Scientist: The target is the enzyme 3-dehydroquinate dehydratase, and the binder is an antibody Fv, numbered sequentially along each chain.

Target: MKILVIQGPNLNMLGHRDPRLYGMVTLDQIHEIMQTFVKQGNLDVELEFFQTNFEGEIIDKIQESVGSDYEGIIINPGAFSHTSIAIADAIMLAGKPVIEVHLTNIQAREEFRKNSYTGAACGGVIMGFGPLGYNMALMAMVNILAEMKAFQEAQKNNPNNPINNQK

Starting design: VH: EVQLVESGGGLVKPGGSLKLSCTASGFTFSKYDMSWVRQTPEKRLEWVAFINKDGDRIYYPDTVKGRFTISRDNAENTLYLQMSSLKSEDTAIYYCARHDYGFPAYWGLGTTLTVSS VL: DIQMTQSPSSLSASLGGRVTITCKASQDTMHILAWYQHKPGKGPRLLIHYVLILAPGIPSRFSGSGSGRDYSFSISNLEPEDVATYYCLQLSSDDSFGAGTKLELK

Predicted structure:
């Protein structure tokens, strides 16, 4: 199964500022942790990573996933979570599972950060677990996709399904 | 097999200088971030210096900033720690460490620095 | 500056037993926390990173848990080779090691 991981604005700067104030963990290291999780779990998963600071590029990347071989999206939209109806609309039109991730617990932040417009469009939101949250999202995505495939197989054998019409 | 071998420790008087070296083998040195971490006589571990794989990101705690300089030579697979204005508080075993997953993961055996009158 | 309070400072346990060591942070570490084993004359050994992920080659009798500010490390089925000092490390905003826990066998 192929899963698209989208990283929003400023996430490319993780670990690039003073690590004594902002930590030493970089986005590449988060991606390495996810790849290690796939390998150690023997998961049949291919991860593709995409990072941008531009709202429109997130929308375009989600739109590219429509009709593609991507089966799910894990997204950290950064600050756009709190402002972007446009990304939320793109998520709703993706036609596949989308899980939102935040490194911090946004419910413990400033009032304007408590709303996630993009999170409301997702199937679920994971927050407050730091880099580990991405592995949690990946495990959830794998289970969701496995359940969807099992349901689709059951529908192929369902006599009430129009696809099973004889002819 | 990852190997890190520290050298250059010794006895130095307060105010003195010393350069530590760490020779790396068994991996592609230029692909990894590196650190120096020390263990004090009280058995506390203290991060001393960090350098990223490209050498363009270097960080020190306030206790050593301005006195210690980390550097690397990726062609020679060697990490360095130049120490100056040494104090008795700098007495420790100094470890070279390779970072994996953002953490110091593989450590050498250490080299001992003693700063004493 | 995140302060790490590691407890206990020392402990004794029997072979085959189980021990638990804790680290409490002054602030949320965002799960950027690791556990190390250190034996005299050797370099520290990474056991667990990101709270609960075992480093390569580390047996499953080592485990970690916790969230926010409160983290635990456990060794089950204690063996003679587990005699060591154990440290936590956080890297979320700066770096800080716990003070260490010396494990001895009865």
């Amino acid at each position: 199964m192929k899963i698209l991981v989208i990283q929003g604005p400023n996430l490319n700067m993780l670990g690039h500022r003073d690590p004594r104030l902002y930590g030493m963990v970089t986005l590449d290291q988060i991606h390495e942790i996810m790849q290690t999780f796939v390998k150690q779990g023997n998961l049949d998963v291919e991860l593709e990573f995409f990072q941008t600071n531009f709202e429109g590029e997130i929308i375009d990347k989600i739109q590219e996933s429509v009709g593609s071989d991507y089966e799910g999206i894990i997204i950290n939209p950064g600050a756009f979570s709190h402002t972007s109806i446009a990304i939320a609309d793109a998520i709703m039109l993706a036609g596949k599972p989308v899980i939102e991730v935040h490194l911090t617990n946004i419910q413990a932040r400033e009032e304007f950060r408590k709303n996630s417009y993009t999170g409301a469009a997702c199937g679920g939101v994971i927050m407050g677990f730091g880099p580990l949250g991405y592995n949690m999202a990946l495990m959830a995505m794998v289970n969701i996709l496995a359940e969807m495939k099992a349901f689709q197989e059951a529908q192929k054998n369902n006599p009430n399904n129009p696809i099973n019409n004889q002819k | 097999e990852v190997q890190l071998v520290e050298s250059g420790g010794g006895l130095v008087k307060p105010g003195g200088s010393l350069k530590l070296s760490c020779t790396a083998s068994g991996f592609t040195f230029s692909k990894y971030d590196m650190s120096w971490v020390r263990q004090t006589p009280e058995k506390r571990l203290e991060w001393v210096a960090f350098i990223n794989k490209d050498g363009d990101r270097i960080y020190y705690p306030d206790t050593v900033k301005g006195r210690f300089t980390i550097s690397r030579d990726n062609a020679e697979n060697t990490l360095y720690l130049q120490m100056s204005s040494l104090k008795s508080e700098d007495t420790a075993i100094y470890y070279c460490a390779r970072h994996d997953y953002g953490f110091p993961a593989y450590w050498g055996l250490g080299t001992t620095l003693t700063v004493s009158s | 500056d995140i302060q790490m309070t590691q407890s206990p400072s020392s402990l004794s346990a029997s072979l085959g037993g189980r021990v638990t060591i804790t680290c409490k942070a002054s602030q949320d570490t965002m799960h950027i926390l690791a556990w190390y084993q250190h034996k005299p004359g050797k370099g520290p050994r990474l056991l667990i990173h990101y709270v609960l992920i075992l480093a390569p080659g580390i047996p499953s009798r080592f485990s970690g848990s916790g969230s926010g500010r409160d983290y635990s490390f456990s060794i089950s089925n204690l063996e003679p080779e587990d005699v060591a000092t154990y440290y936590c490390l956080q890297l979320s905003s700066d770096d800080s090691f716990g003070a260490g826990t010396k494990l001895e066998l009865k």

Where is the site?

Colleague: It spans loops and helices from target G15 to T36 and G128 to N135, along with L103 and T104. All structures and outcomes here are computed predictions, untested by experiment. The starting design, our first parent sequence, cannot be placed reliably on the target.

Scientist: Does the variant with VL Y50→R and VL S92→R improve binding?

Colleague: No, it is a predicted regression, so the parent sequence stays. The swaps add positive charge to CDR-L2 and CDR-L3, but neither design has a dependable pose, so contacts cannot explain the result.

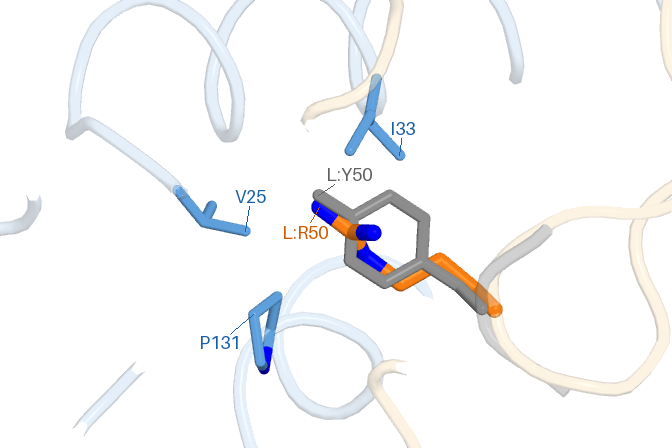
VL Y50→R near target V25, I33 and P131, with the old side chain gray, the new one orange and target residues blue. Dashes in these pictures mark polar contacts in a single prediction; only those that persist from model to model count as bonds in the text.

Scientist: Is VL Y50→W with VL S93→I better, worse or a tie?

Colleague: Worse, by prediction, and neither swap is kept. Both add hydrophobic bulk, but the binder's placement remains too uncertain to say why that hurts.

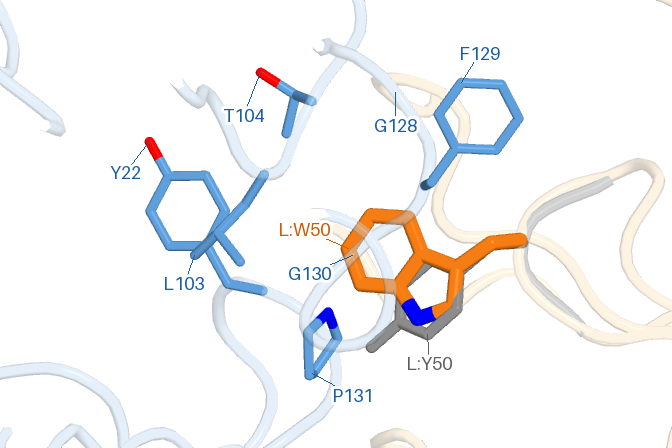
VL Y50→W near target T104, F129 and P131, with the old binder overlaid on the new pose.

Scientist: What is the expected outcome of VH G102→A?

Colleague: Probably improved binding, and it enters the parent sequence. A credible pose now emerges, with this CDR-H3 alanine resting against target V25. Its methyl group may supply a small hydrophobic contact while restraining a loop that glycine leaves flexible.

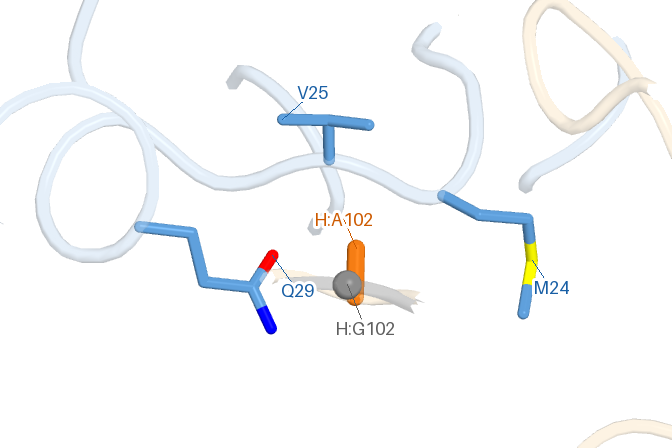
VH G102→A near target M24, V25 and Q29.

Scientist: Briefly, what effect should VL M30→I have?

Colleague: It is expected to enhance binding, and it carries forward. In CDR-L1, methionine only grazes target T104, F129, G130 and P131. Isoleucine nestles against T104 and G130, and its backbone hydrogen-bonds to that of G130. The shorter, branched side chain plausibly lets the loops settle closer together.

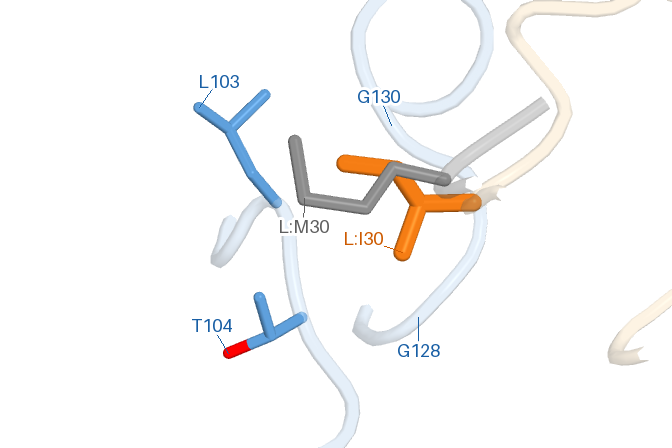
VL M30→I near target L103, T104 and G130.

Scientist: Does VL Y50→W alone gain or lose affinity?

Colleague: It loses a great deal of predicted affinity and is dropped. The CDR-L2 tyrosine lies against target I33 and P131, whereas tryptophan leaves no trustworthy pose. Its larger ring system may not fit the space that tyrosine fills.

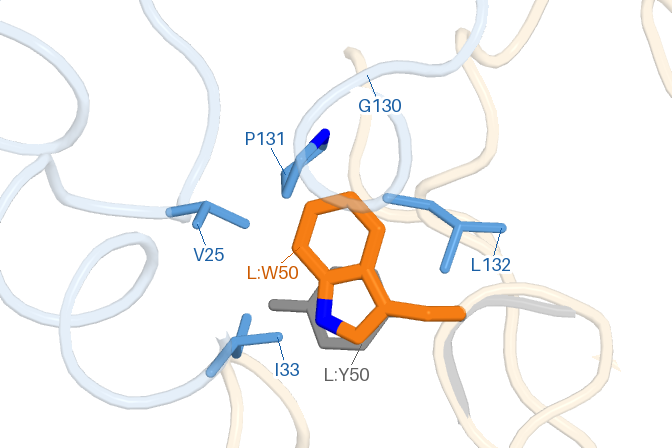
VL Y50→W overlaid on the earlier pose, near target I33, P131 and L132.

Scientist: Is VH Y101→L with VL D94→L an improvement?

Colleague: Yes, a predicted improvement, and both join the parent sequence. In CDR-H3, leucine keeps tyrosine's packing against target E32 and I33 but gives up the contact and hydrogen bond with T36. In CDR-L3, leucine forfeits aspartate's salt bridge to target R20, still touches that residue and also reaches P19. Elsewhere, VL I53 gains contact with target L132. Nonpolar packing may outweigh the lost polar bonds, though neither swap can be credited separately.

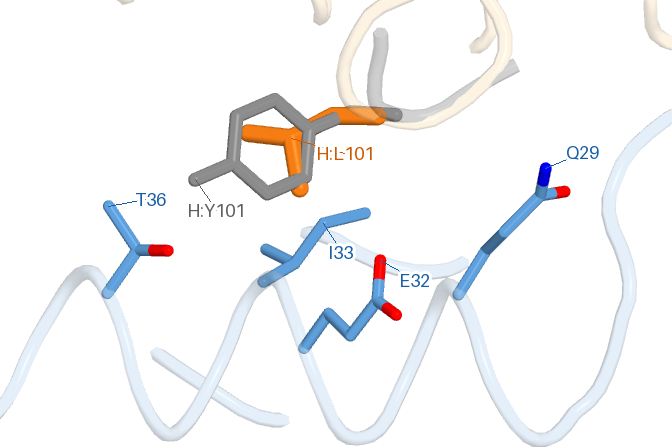
VH Y101→L near target E32, I33 and T36.

Scientist: How would you tag VL Y50→R with VL L91→F: better, worse or tie?

Colleague: Far worse as modelled, so the parent sequence stands. Beforehand, VL Y50 meets target I33 and P131, while VL L91 in CDR-L3 holds target M24 through packing and a backbone hydrogen bond. The variant has no reliable placement. A charge against a nonpolar patch, an oversized ring or both could be responsible.

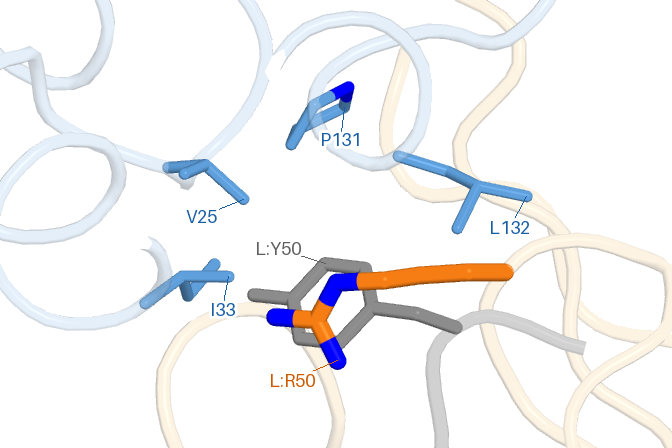
VL Y50→R near target V25, I33 and P131.

Scientist: What outcome is expected from VH A102→F?

Colleague: Probably much diminished binding, so alanine stays. Alanine sits against target V25, but with phenylalanine the pose becomes uncertain. That suggests room for a methyl group and too little for an aromatic ring.

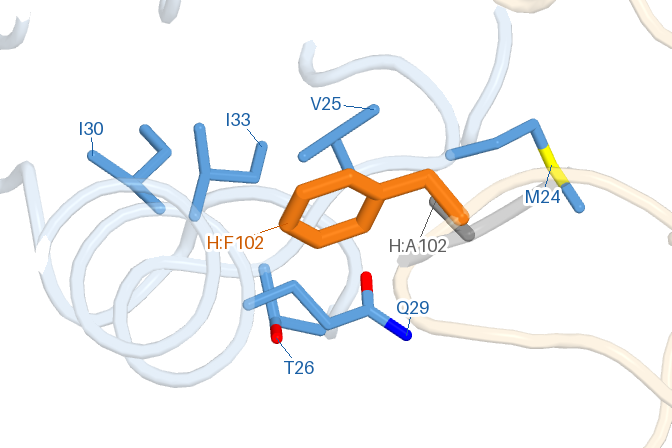
VH A102→F overlaid on the earlier pose, near target V25, Q29 and I33.

Scientist: In short, what should VL I53→P with VL S93→R do?

Colleague: They are expected to diminish binding sharply, and both are discarded. In the parent sequence, VL I53 leans on target L132, and VL S93 just brushes target P19, R20, G23 and M24. The variant cannot be positioned with confidence. Proline could distort CDR-L2, or arginine could crowd CDR-L3 and repel target R20, but the pair leaves the cause open.

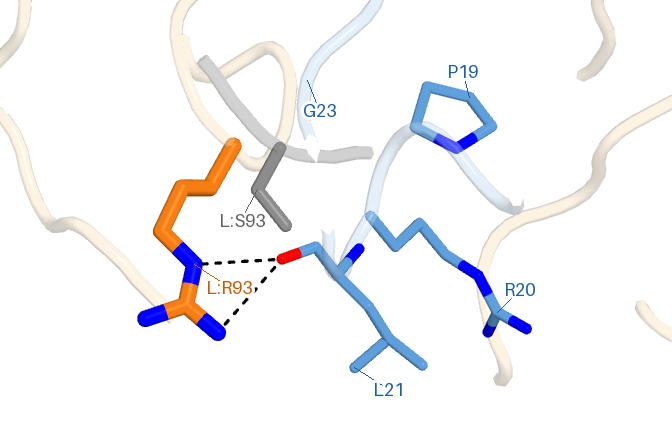
VL S93→R near target P19, R20 and G23.

Scientist: Tell me whether VL I32→E with VL Y50→M gains or loses affinity.

Colleague: Computed affinity falls steeply, and the parent sequence is unchanged. VL I32 in CDR-L1 covers target V25 and P131, and VL Y50 covers target I33 and P131. After the swaps, no convincing pose remains. Glutamate would bring charge to this hydrophobic surface, and methionine lacks tyrosine's flat ring, so either may contribute.

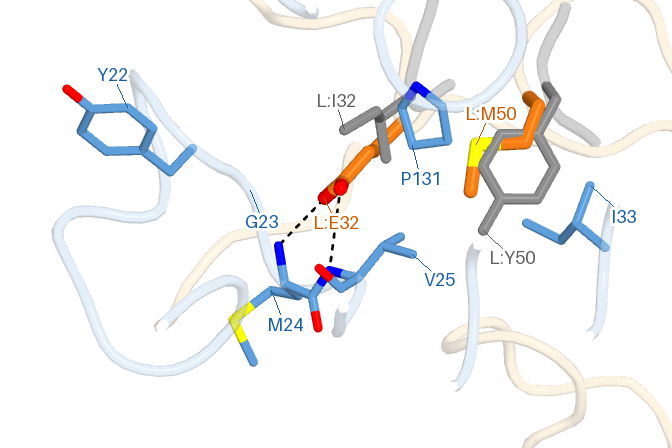
VL I32→E and VL Y50→M near target V25, I33 and P131.

Scientist: Does VL T29→I with VL D95→M improve binding?

Colleague: Yes, the prediction improves, and both carry forward. VL position 29, in CDR-L1, makes no lasting target contact with either side chain. In CDR-L3, aspartate hardly reaches target M24, whereas methionine packs against it, a more natural partner for a nonpolar side chain. Nearby, VL S93 now contacts target R20 and hydrogen-bonds to its backbone, and VL L94 gains a backbone hydrogen bond with target P19. CDR-L3 appears better seated, although neither swap is tested alone.

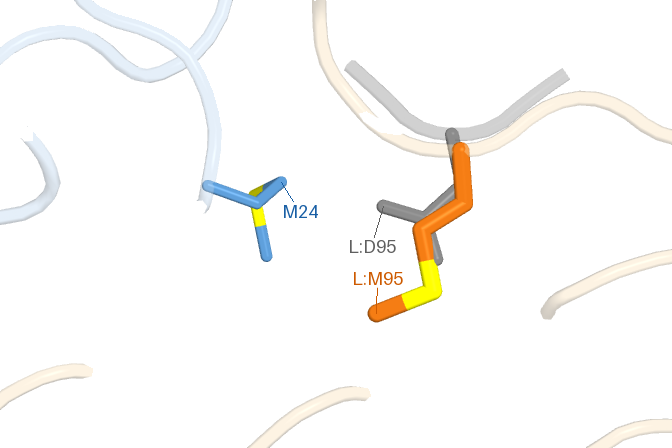
VL D95→M near target M24.

Scientist: Better, worse or tie for VL I30→N with VL L94→G?

Colleague: Far worse in the predictions, and neither is adopted. Both positions keep their backbone hydrogen bonds, but asparagine packs against only target T104, no longer G130, and glycine loses leucine's packing against target P19 and R20. Elsewhere, VH Y59 trades its contact with target M24 for a hydrogen bond to the backbone of target R17. The salt bridge from VL D1 to target R20 goes, as does the backbone bond from VL L91 to target M24. Removing nonpolar surface seems to unsettle the wider interface.

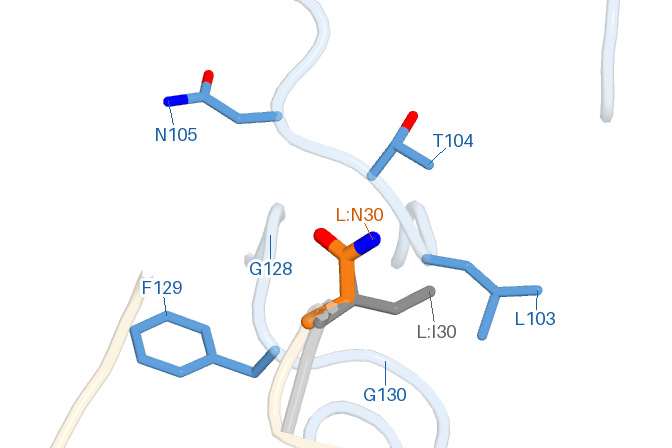
VL I30→N near target T104, F129 and G130.

Scientist: What is expected from VL L94→G by itself?

Colleague: Probably diminished binding, so leucine remains. Glycine keeps the backbone bond with target P19 but has no side chain to lay against P19 and R20. VH W47 gains contact with target M24, while VL L91 stops packing there and VL S93 stops packing against target R20. The setback is smaller than with the pair, suggesting that VL I30→N carries its own cost.

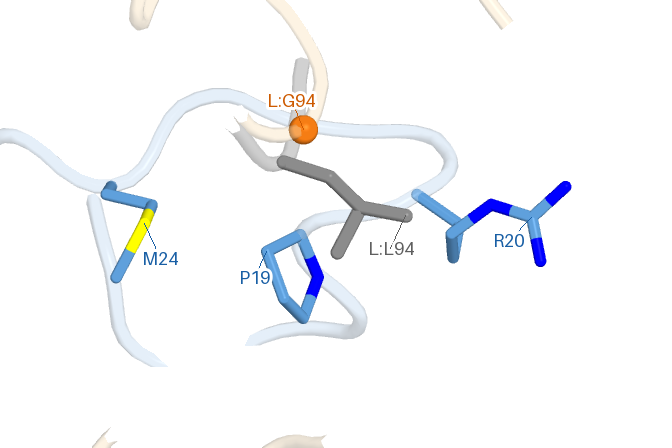
VL L94→G near target P19, R20 and M24.

Scientist: What is the short answer on VL L91→Y?

Colleague: It is expected to weaken binding greatly and is not kept. Leucine packs against target M24 and shares a backbone hydrogen bond with it, while tyrosine merely skims it. VL S92 takes over that bond, and VH L101 gains packing and a hydrogen bond with target Q29. However, VL I53 leaves target L132, and VL S93 loses its hold on target R20. The bulkier ring apparently forces a less favorable arrangement.

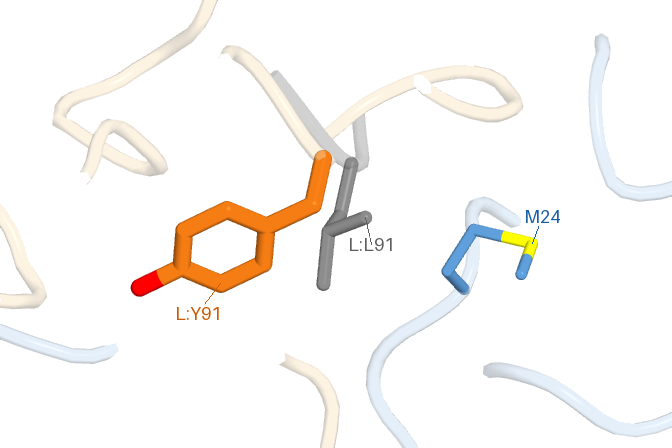
VL L91→Y near target M24.

Scientist: Does VH A102→L gain or lose affinity?

Colleague: It loses predicted affinity by a wide margin, so the parent sequence holds. Like alanine, leucine touches target V25, and VH R57 gains a hydrogen bond to the backbone of target M24. Yet VL I32 loses target V25, VL L52 loses target L132, and VL L91 loses its backbone bond with target M24. The extra bulk may wedge the target away from VL, consistent with the phenylalanine result.

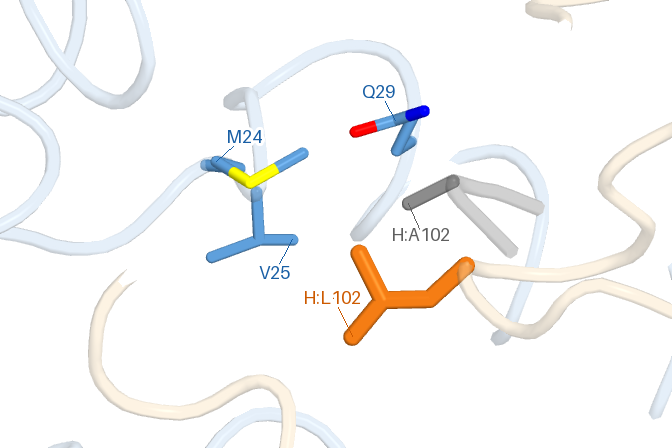
VH A102→L near target M24, V25 and Q29.

Scientist: Which design is best overall?

Colleague: The one combining VH Y101→L and G102→A with VL T29→I, M30→I, D94→L and D95→M. It is predicted to bind far better than the start, with a confidently modelled interface.

Its sequence: VH: EVQLVESGGGLVKPGGSLKLSCTASGFTFSKYDMSWVRQTPEKRLEWVAFINKDGDRIYYPDTVKGRFTISRDNAENTLYLQMSSLKSEDTAIYYCARHDLAFPAYWGLGTTLTVSS VL: DIQMTQSPSSLSASLGGRVTITCKASQDIIHILAWYQHKPGKGPRLLIHYVLILAPGIPSRFSGSGSGRDYSFSISNLEPEDVATYYCLQLSSLMSFGAGTKLELK

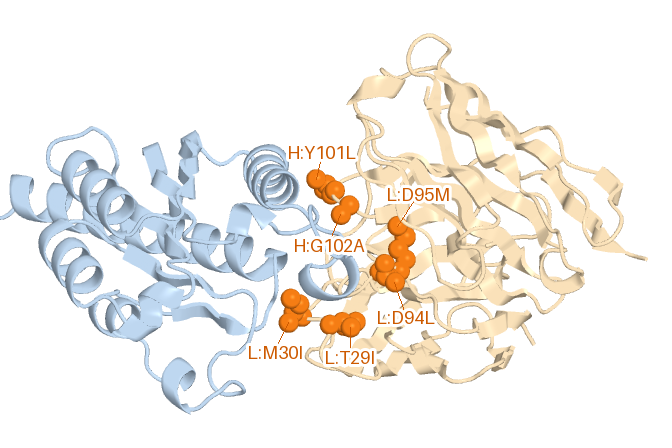
The whole final complex, with the target pale blue, the binder pale orange and side chains that differ from the start as orange spheres.

Scientist: What does this target want from a binder?

Colleague: The predictions favor closely fitted nonpolar side chains. They prefer a small alanine at VH 102 against target V25, a branched isoleucine at VL 30 against target T104 and G130, and tyrosine at VL 50 against target I33 and P131. VL I32, L52 and I53 and VH L101 extend that packing. In CDR-L3, VL L91 and M95 meet target M24, while VL L94 covers target P19 and R20.

Polar contacts complete the modelled interface: hydrogen bonds to the backbones of target G15, P19, R20, M24 and G130, another from VH D33 to target Q29, and salt bridges from framework residues VH D62 and VL D1 to target R20.

The predictions disfavor glycine or bulky residues at VH 102, tryptophan at VL 50, tyrosine at VL 91 and glycine at VL 94. Charge at VL 32 or 50, arginine at VL 92 or 93, asparagine at VL 30 and proline at VL 53 also look risky, though that evidence comes only from paired swaps.